User: The target is a DUF3467 domain-containing protein from a Gemmatimonadota bacterium: MKKENKADGLDEATLGGYTEVHERPPAFEGSDGFPYTVSVEIETSKDLEAPYIVYLVFPRWASTGLGITGHLQTPILYREKTREQAEIAISMLKLSDIKLLLEEGIASDHDD

The starting design is a 64-residue minibinder: SKEIEEALERLERMGAKREAEIVKGILRSAEEAKKRGESRKIVEIIERIALQMAKSYIERLERQ

Backbone model:
């Protein structure tokens, strides 16, 4: 499966921009040698001033691309007052920052 | 879910057997995660990936 796309003159630097152009989530090769995709998670919390929390989950794919063997999860990245604000915030996240978050998750998984 | 079953049936009708098998493999991963005791949230994420992939395959094949 295609896991990566090169920039080709369009502004694909953000999660929202990439998804709009390619109609699929970005994929990353982790430093552990496994391919990962990214899933945006928006949930409600008990904080009435900023009830929408946003984080990412990284499904780990088998090296063959056939199946999902595990996952990694980030801390809460954003807390927003409305769902729309949460969606805007995560859509503006740079792909380079998402890669760094993935690598932090891989490092933490090794410490377990 | 009913939506993923309909998407799989559509892939089969389109002759997209390889694509259907990939989607079924992801659904099997969701069942394995459930058996391992993963949270319902994780299982739901995997199932959502399966549906999103099935829809993406259907859309790409219809553009051909």
């Amino acid at each position: 499966m295609k896991k990566e796309n090169k920039a080709d003159g369009l502004d694909e630097a953000t999660l929202g921009g990439y998804t709009e152009v390619h109609e699929r989530p970005p994929a990353f090769e982790g430093s552990d040698g496994f391919p990962y995709t990214v899933s945006v998670e928006i949930e409600t919390s008990k904080d009435l001033e900023a009830p929408y929390i946003v984080y990412l989950v990284f499904p780990r794919w088998a090296s063959t691309g056939l199946g999902i063997t595990g996952h990694l999860q980030t801390p809460i990245l954003y807390r927003e007052k409305t769902r729309e604000q949460a969606e805007i915030a995560i859509s503006m996240l740079k792909l380079s920052d998402i890669k760094l978050l993935l690598e932090e998750g891989i490092a933490s998984d090794h410490d377990d | 879910s009913k939506e993923i079953e309909e998407a799989l049936e559509r892939l089969e009708r389109m002759g997209a057997k390889r694509e259907a098998e990939i989607v079924k493999g992801i659904l099997r991963s969701a069942e394995e995660a459930k058996k391992r005791g993963e949270s319902r949230k994780i299982v739901e994420i995997i199932e959502r990936i399966a549906l999103q992939m099935a829809k993406s395959y259907i859309e790409r094949l219809e553009r051909q």

How does it sit?

Advisor: Its second and third helices lie against the target's strands and an adjoining loop. Binder I22, I26, S29, I46, I49 and M53 gather around target P59, W61, L66 and I68, while binder K41, I42, I45 and R48 face target S39, E41, E43, V57 and H71. All structures and outcomes here are computed, with no experimental test behind them.

User: The first trial is K41P. Binder K41, in helix 3, forms salt bridges with target E41 and E43. True or false: predicted binding changes very little.

Advisor: False; it deteriorates sharply. Proline keeps no steady target contact. It removes the charge pairing and probably strains the helix.

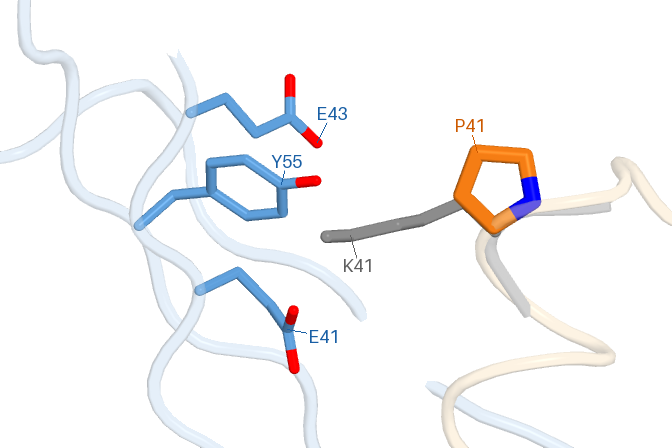
K41P near target E41, E43 and Y55, with the old side chain gray, the new one orange and target residues blue. Only one of the repeated predictions is pictured each time, with dashes for its possible hydrogen bonds; a bond that most other predictions lack is treated as absent in the text.

User: Helix 3's I45 rests against target E41 and V57. Does I45K retain, exceed or fall short of the starting design's predicted binding?

Advisor: It falls far short, with no reliable placement on the target. A charged, flexible lysine is probably a poor substitute for a compact hydrophobic group beside that valine.

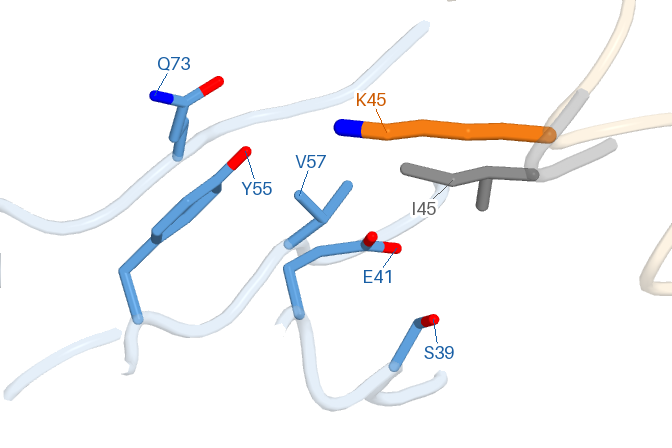
I45K near target S39, E41 and V57.

User: Binder E38, in a loop, grazes target H71. Would dropping E38L from the panel mean missing a better binder?

Advisor: No, drop it; predicted binding declines. Leucine makes fuller contact with the histidine, so the contacts don't explain the loss.

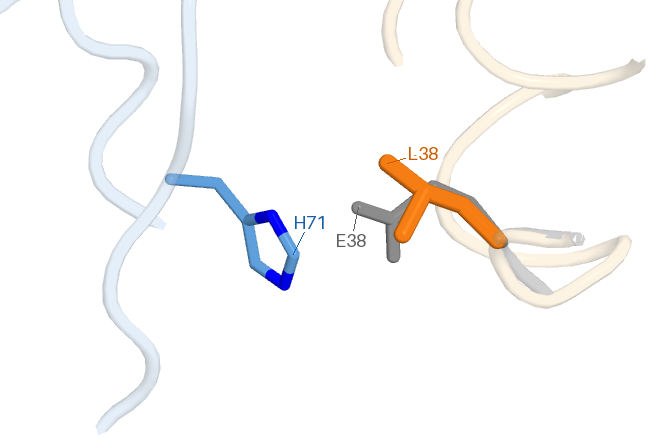
E38L beside target H71.

User: I45R replaces the isoleucine against target E41 and V57. True or false: predicted binding hardly moves.

Advisor: False; it drops steeply, and no dependable pose emerges. Arginine could in principle pair with target E41, but like lysine, it seems unable to replace the hydrophobic fit.

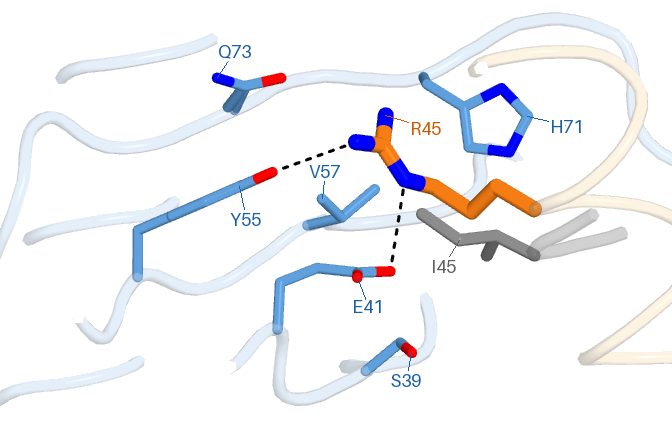
I45R near target E41, V57 and H71.

User: Next come K41M, I42L, I45N and R63M together. In helix 3, the old residues meet target E41 and E43, H71, E41 and V57, and E23, respectively. Is predicted binding retained, exceeded or reduced?

Advisor: Greatly reduced, with no trustworthy pose. Losing salt bridges while making position 45 polar could explain it, but no single replacement can be blamed.

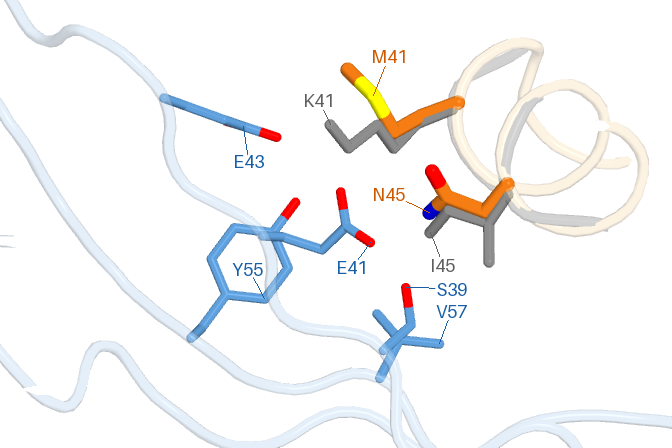
K41M and I45N overlaid on the earlier pose, near target E41, E43 and V57.

User: Helix 3's R48 hydrogen-bonds to target S39 and pairs with target E41. I'm tempted to skip R48K. Would I miss an improvement?

Advisor: No; predicted binding weakens. Lysine keeps the salt bridge but loses the hydrogen bond. Arginine's broad, forked tip probably serves both partners in a way that charge alone cannot.

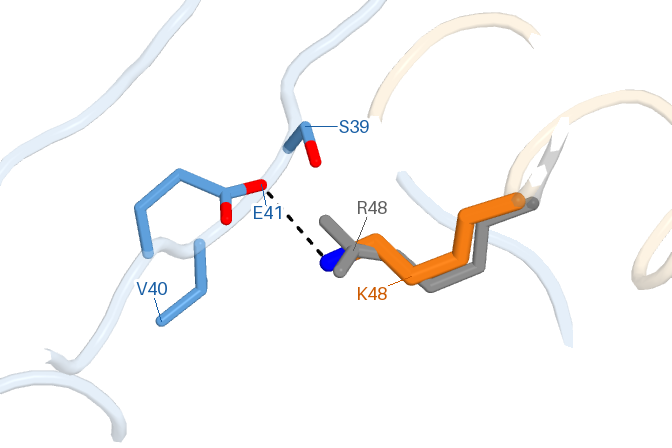
R48K near target S39, V40 and E41.

User: Helix 3's I49 nestles against target P59, W61 and I68. True or false: I49A makes little predicted difference.

Advisor: False; modelled binding deteriorates. Alanine only brushes target I68, probably leaving this hydrophobic patch underfilled.

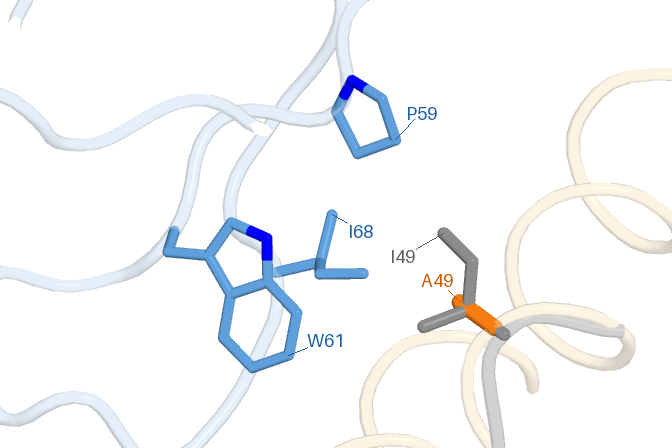
I49A near target P59, W61 and I68.

User: Helix 2's I26 leans on target W61. Does I26V match, beat or trail the start in predicted binding?

Advisor: It beats it and becomes the best design so far. Valine still touches the tryptophan. One carbon fewer may ease the fit, though the contacts show no clear cause.

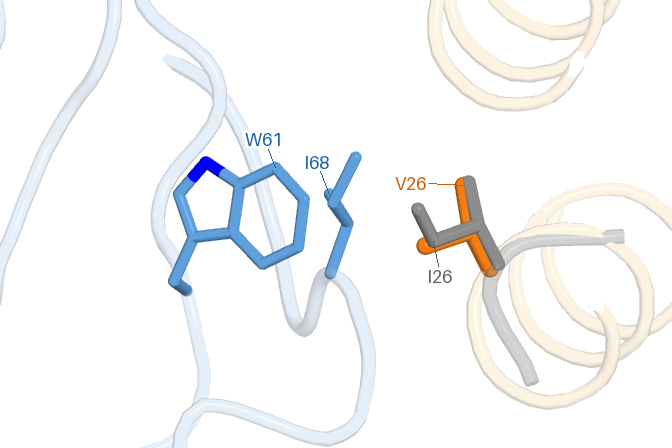
I26V near target W61 and I68.

User: With V26 carried forward, consider I46Y in helix 3, where isoleucine touches target I68. Would omitting it cost me a better binder?

Advisor: No, predicted binding is about the same, so I46 stays. Tyrosine keeps that contact and hydrogen-bonds to the backbone of target G70, but binder I49 loses touch with target I68. The gain and loss may cancel.

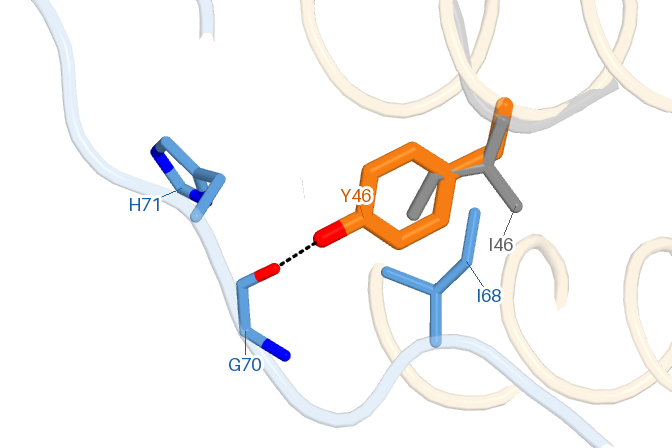
I46Y near target I68, G70 and H71.

User: Binder I42 sits against target H71. True or false: I42Q leaves predicted binding nearly unchanged.

Advisor: False; it worsens greatly. Glutamine keeps the contact and hydrogen-bonds to target H71 and Q73, while binder I46 reaches target H71 and binder Q52 bonds to target S39. However, binder K41 and I45 both lose target E41, salt bridge included. The new bonds apparently favor a shifted pose that sacrifices more valuable contacts.

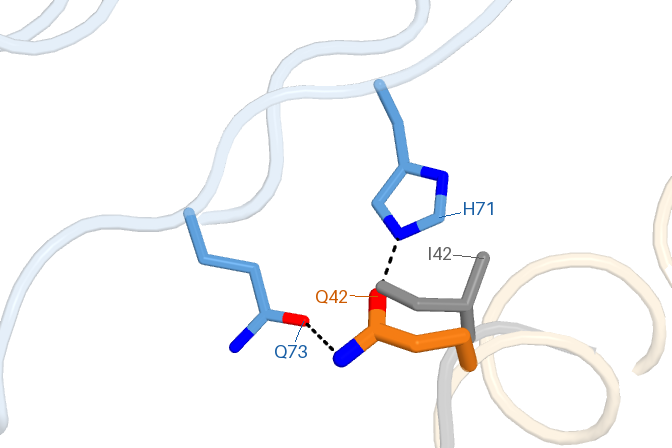
I42Q near target H71 and Q73, with the old binder overlaid on the new pose.

User: Now take I22V, K41S, I42M and R48Y. Helix 2's I22 now skims target G65 and L66; the others meet target E41 and E43, H71, and S39 and E41, respectively. How does predicted binding compare with the best design so far?

Advisor: It falls far short, without a convincing pose. Both positive partners of target E41 disappear, a plausible cause that this combination cannot isolate.

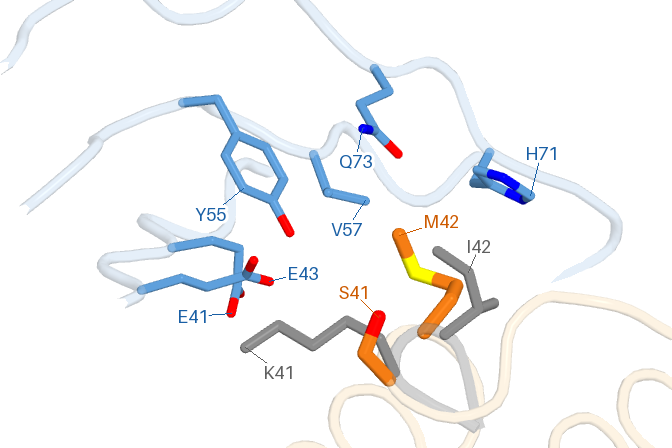
I42M and K41S overlaid on the earlier pose, near target E41, E43 and H71.

User: E38F replaces the loop glutamate that grazes target H71. Would leaving it out forfeit a gain?

Advisor: No; predicted binding declines. Like leucine, phenylalanine lies against the histidine without benefit. Perhaps this loop position prefers a polar or acidic residue.

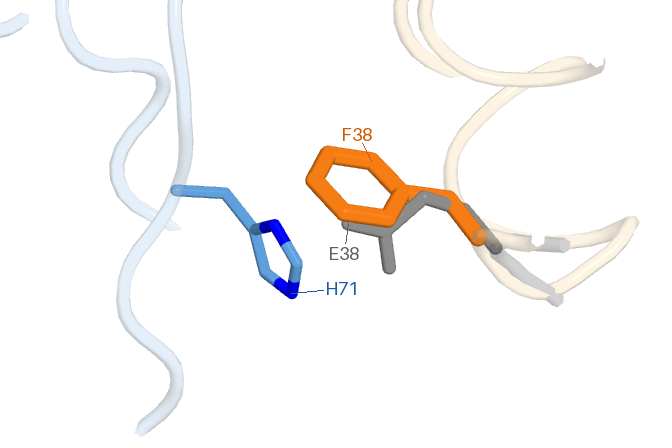
E38F beside target H71.

User: This trial combines R28E, E38L, I42T and I45R. Helix 2's R28 has no steady target contact, binder E38 and I42 neighbor target H71, and binder I45 meets target E41 and V57. True or false: predicted binding changes little.

Advisor: False; it falls heavily, and the placement is uncertain. I45R was very damaging alone and may be enough to explain this.

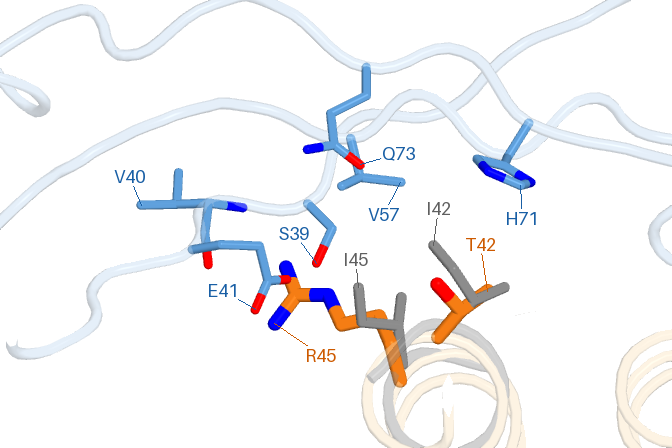
I45R and I42T overlaid on the earlier pose, near target E41, V57 and H71.

User: What about I22L, R36T, E38L and R48W? The first three old residues lightly touch target G65 and L66, T69, and H71, respectively; binder R48 bonds to target S39 and E41. Does predicted binding hold, rise or fall?

Advisor: It falls a long way, with no credible pose. Tryptophan cannot supply arginine's salt bridge, and E38L was already unfavorable, but the individual shares are unknown.

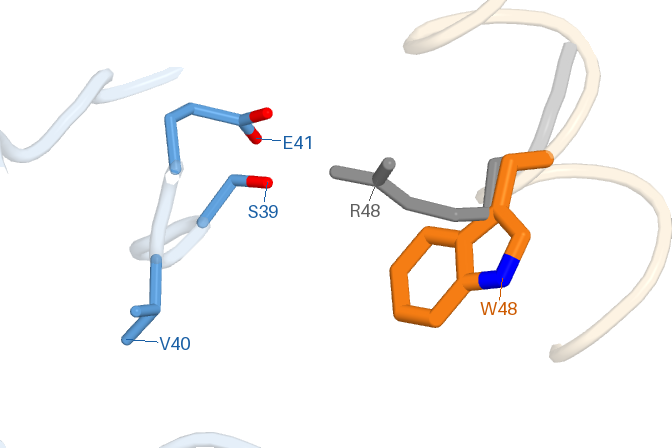
R48W overlaid on the earlier pose, near target S39, V40 and E41.

User: Helix 2's R36 just brushes target T69. If I drop R36K, do I miss a better binder?

Advisor: No, it is predicted to bind about the same, and R36 stays. Lysine has no steady target contact, suggesting that the original touch contributes little.

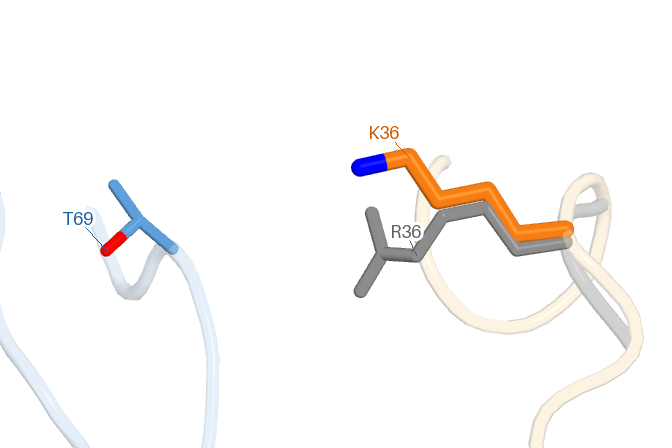
R36K near target T69.

User: Helix 2's G25 makes glancing contact with target G67. True or false: G25A has little predicted effect.

Advisor: False; modelled binding improves, making this the best design so far. Alanine's methyl group settles against target L66. It probably fills a small gap, and alanine also favors a helix more than glycine does.

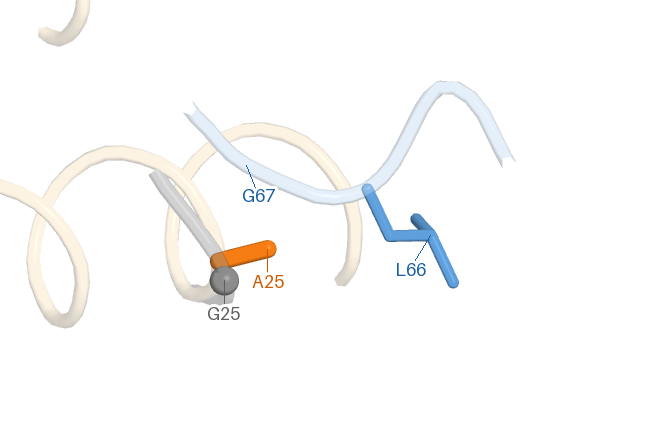
G25A near target L66 and G67.

User: With A25 and V26 in place, take S29P. Helix 2's S29 touches target I68 and hydrogen-bonds to its backbone. Is predicted binding retained, exceeded or reduced?

Advisor: Sharply reduced, with no secure placement. Proline lacks the hydroxyl for that bond and probably distorts the helix too.

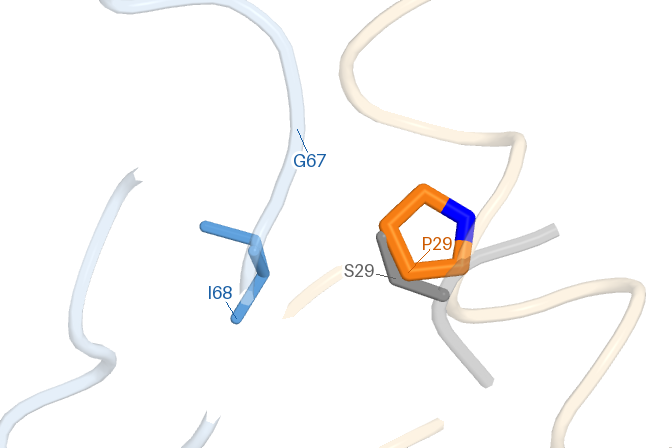
S29P near target G67 and I68.

User: Consider R18S, R36Y, I45F and R63T. Helix 2's R18 lacks steady target contact, binder R36 brushes target T69, binder I45 meets target E41 and V57, and binder R63 pairs with target E23. Would skipping this set lose an improvement?

Advisor: No; predicted binding is far weaker and the pose unresolved. Phenylalanine may be too bulky at 45 despite being hydrophobic, though the other replacements could contribute.

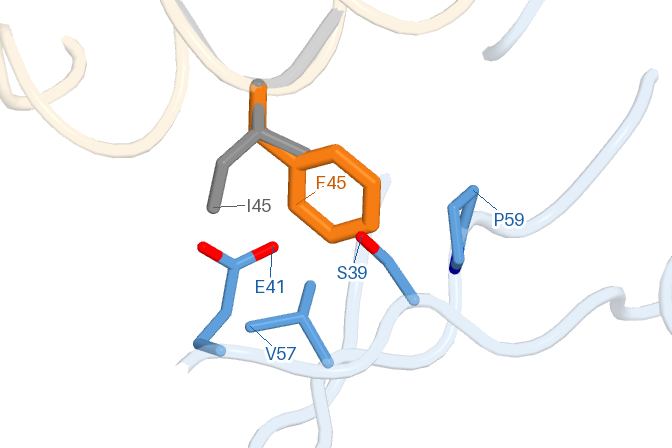
I45F overlaid on the earlier pose, near target E41, V57 and P59.

User: Now A20L, K24R and R36Q in helix 2 join I46Y. Binder A20 and K24 have no steady target contact, R36 brushes target T69, and I46 touches target I68. True or false: predicted binding barely changes.

Advisor: False; it improves, and this set is kept. Binder L20, R24 and Q36 make no steady target contact. Binder Y46 touches target I68 and bonds to the backbone of target G70, binder I49 again loses target I68, and binder E21 gains contact with target L66. I46Y alone was neutral on an earlier design, so no one replacement earns the credit; helix 2 may sit slightly differently.

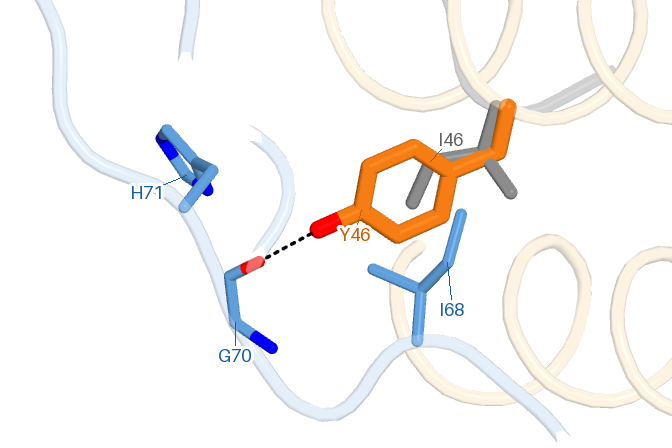
I46Y near target I68, G70 and H71.

User: Which design is best overall?

Advisor: That one, carrying A20L, K24R, G25A, I26V, R36Q and I46Y. It has a confidently modelled interface and is predicted to bind far better than the start: SKEIEEALERLERMGAKRELEIVRAVLRSAEEAKKQGESRKIVEIYERIALQMAKSYIERLERQ

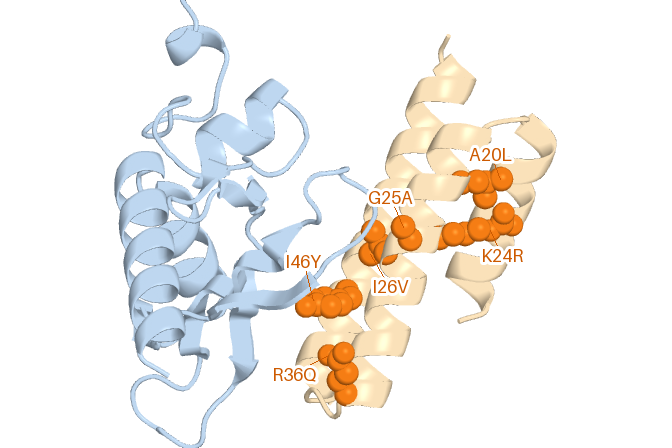
The final complex, with the target pale blue, the binder pale orange and side chains that differ from the start as orange spheres.

User: So what does this target want from a binder?

Advisor: The predictions favor positive charge at binder 41 and 48 facing the acidic strand around target E41 and E43, with arginine at 48 to reach target S39 too. Between them, they favor isoleucine at 45 against target V57, and at 42 against target H71. Binder I49 and M53 supply hydrophobic bulk over target W61.

Along helix 2, small side chains fare well: alanine at 25 joins E21 and I22 against target L66, valine at 26 meets target W61, and serine at 29 bonds to the backbone of target I68. Position 46 accepts isoleucine or tyrosine.

The predictions argue against proline at 29 or 41, positive charge at 45, alanine at 49, large hydrophobic residues at 38, and new hydrogen bonds that come at the expense of contact with target E41.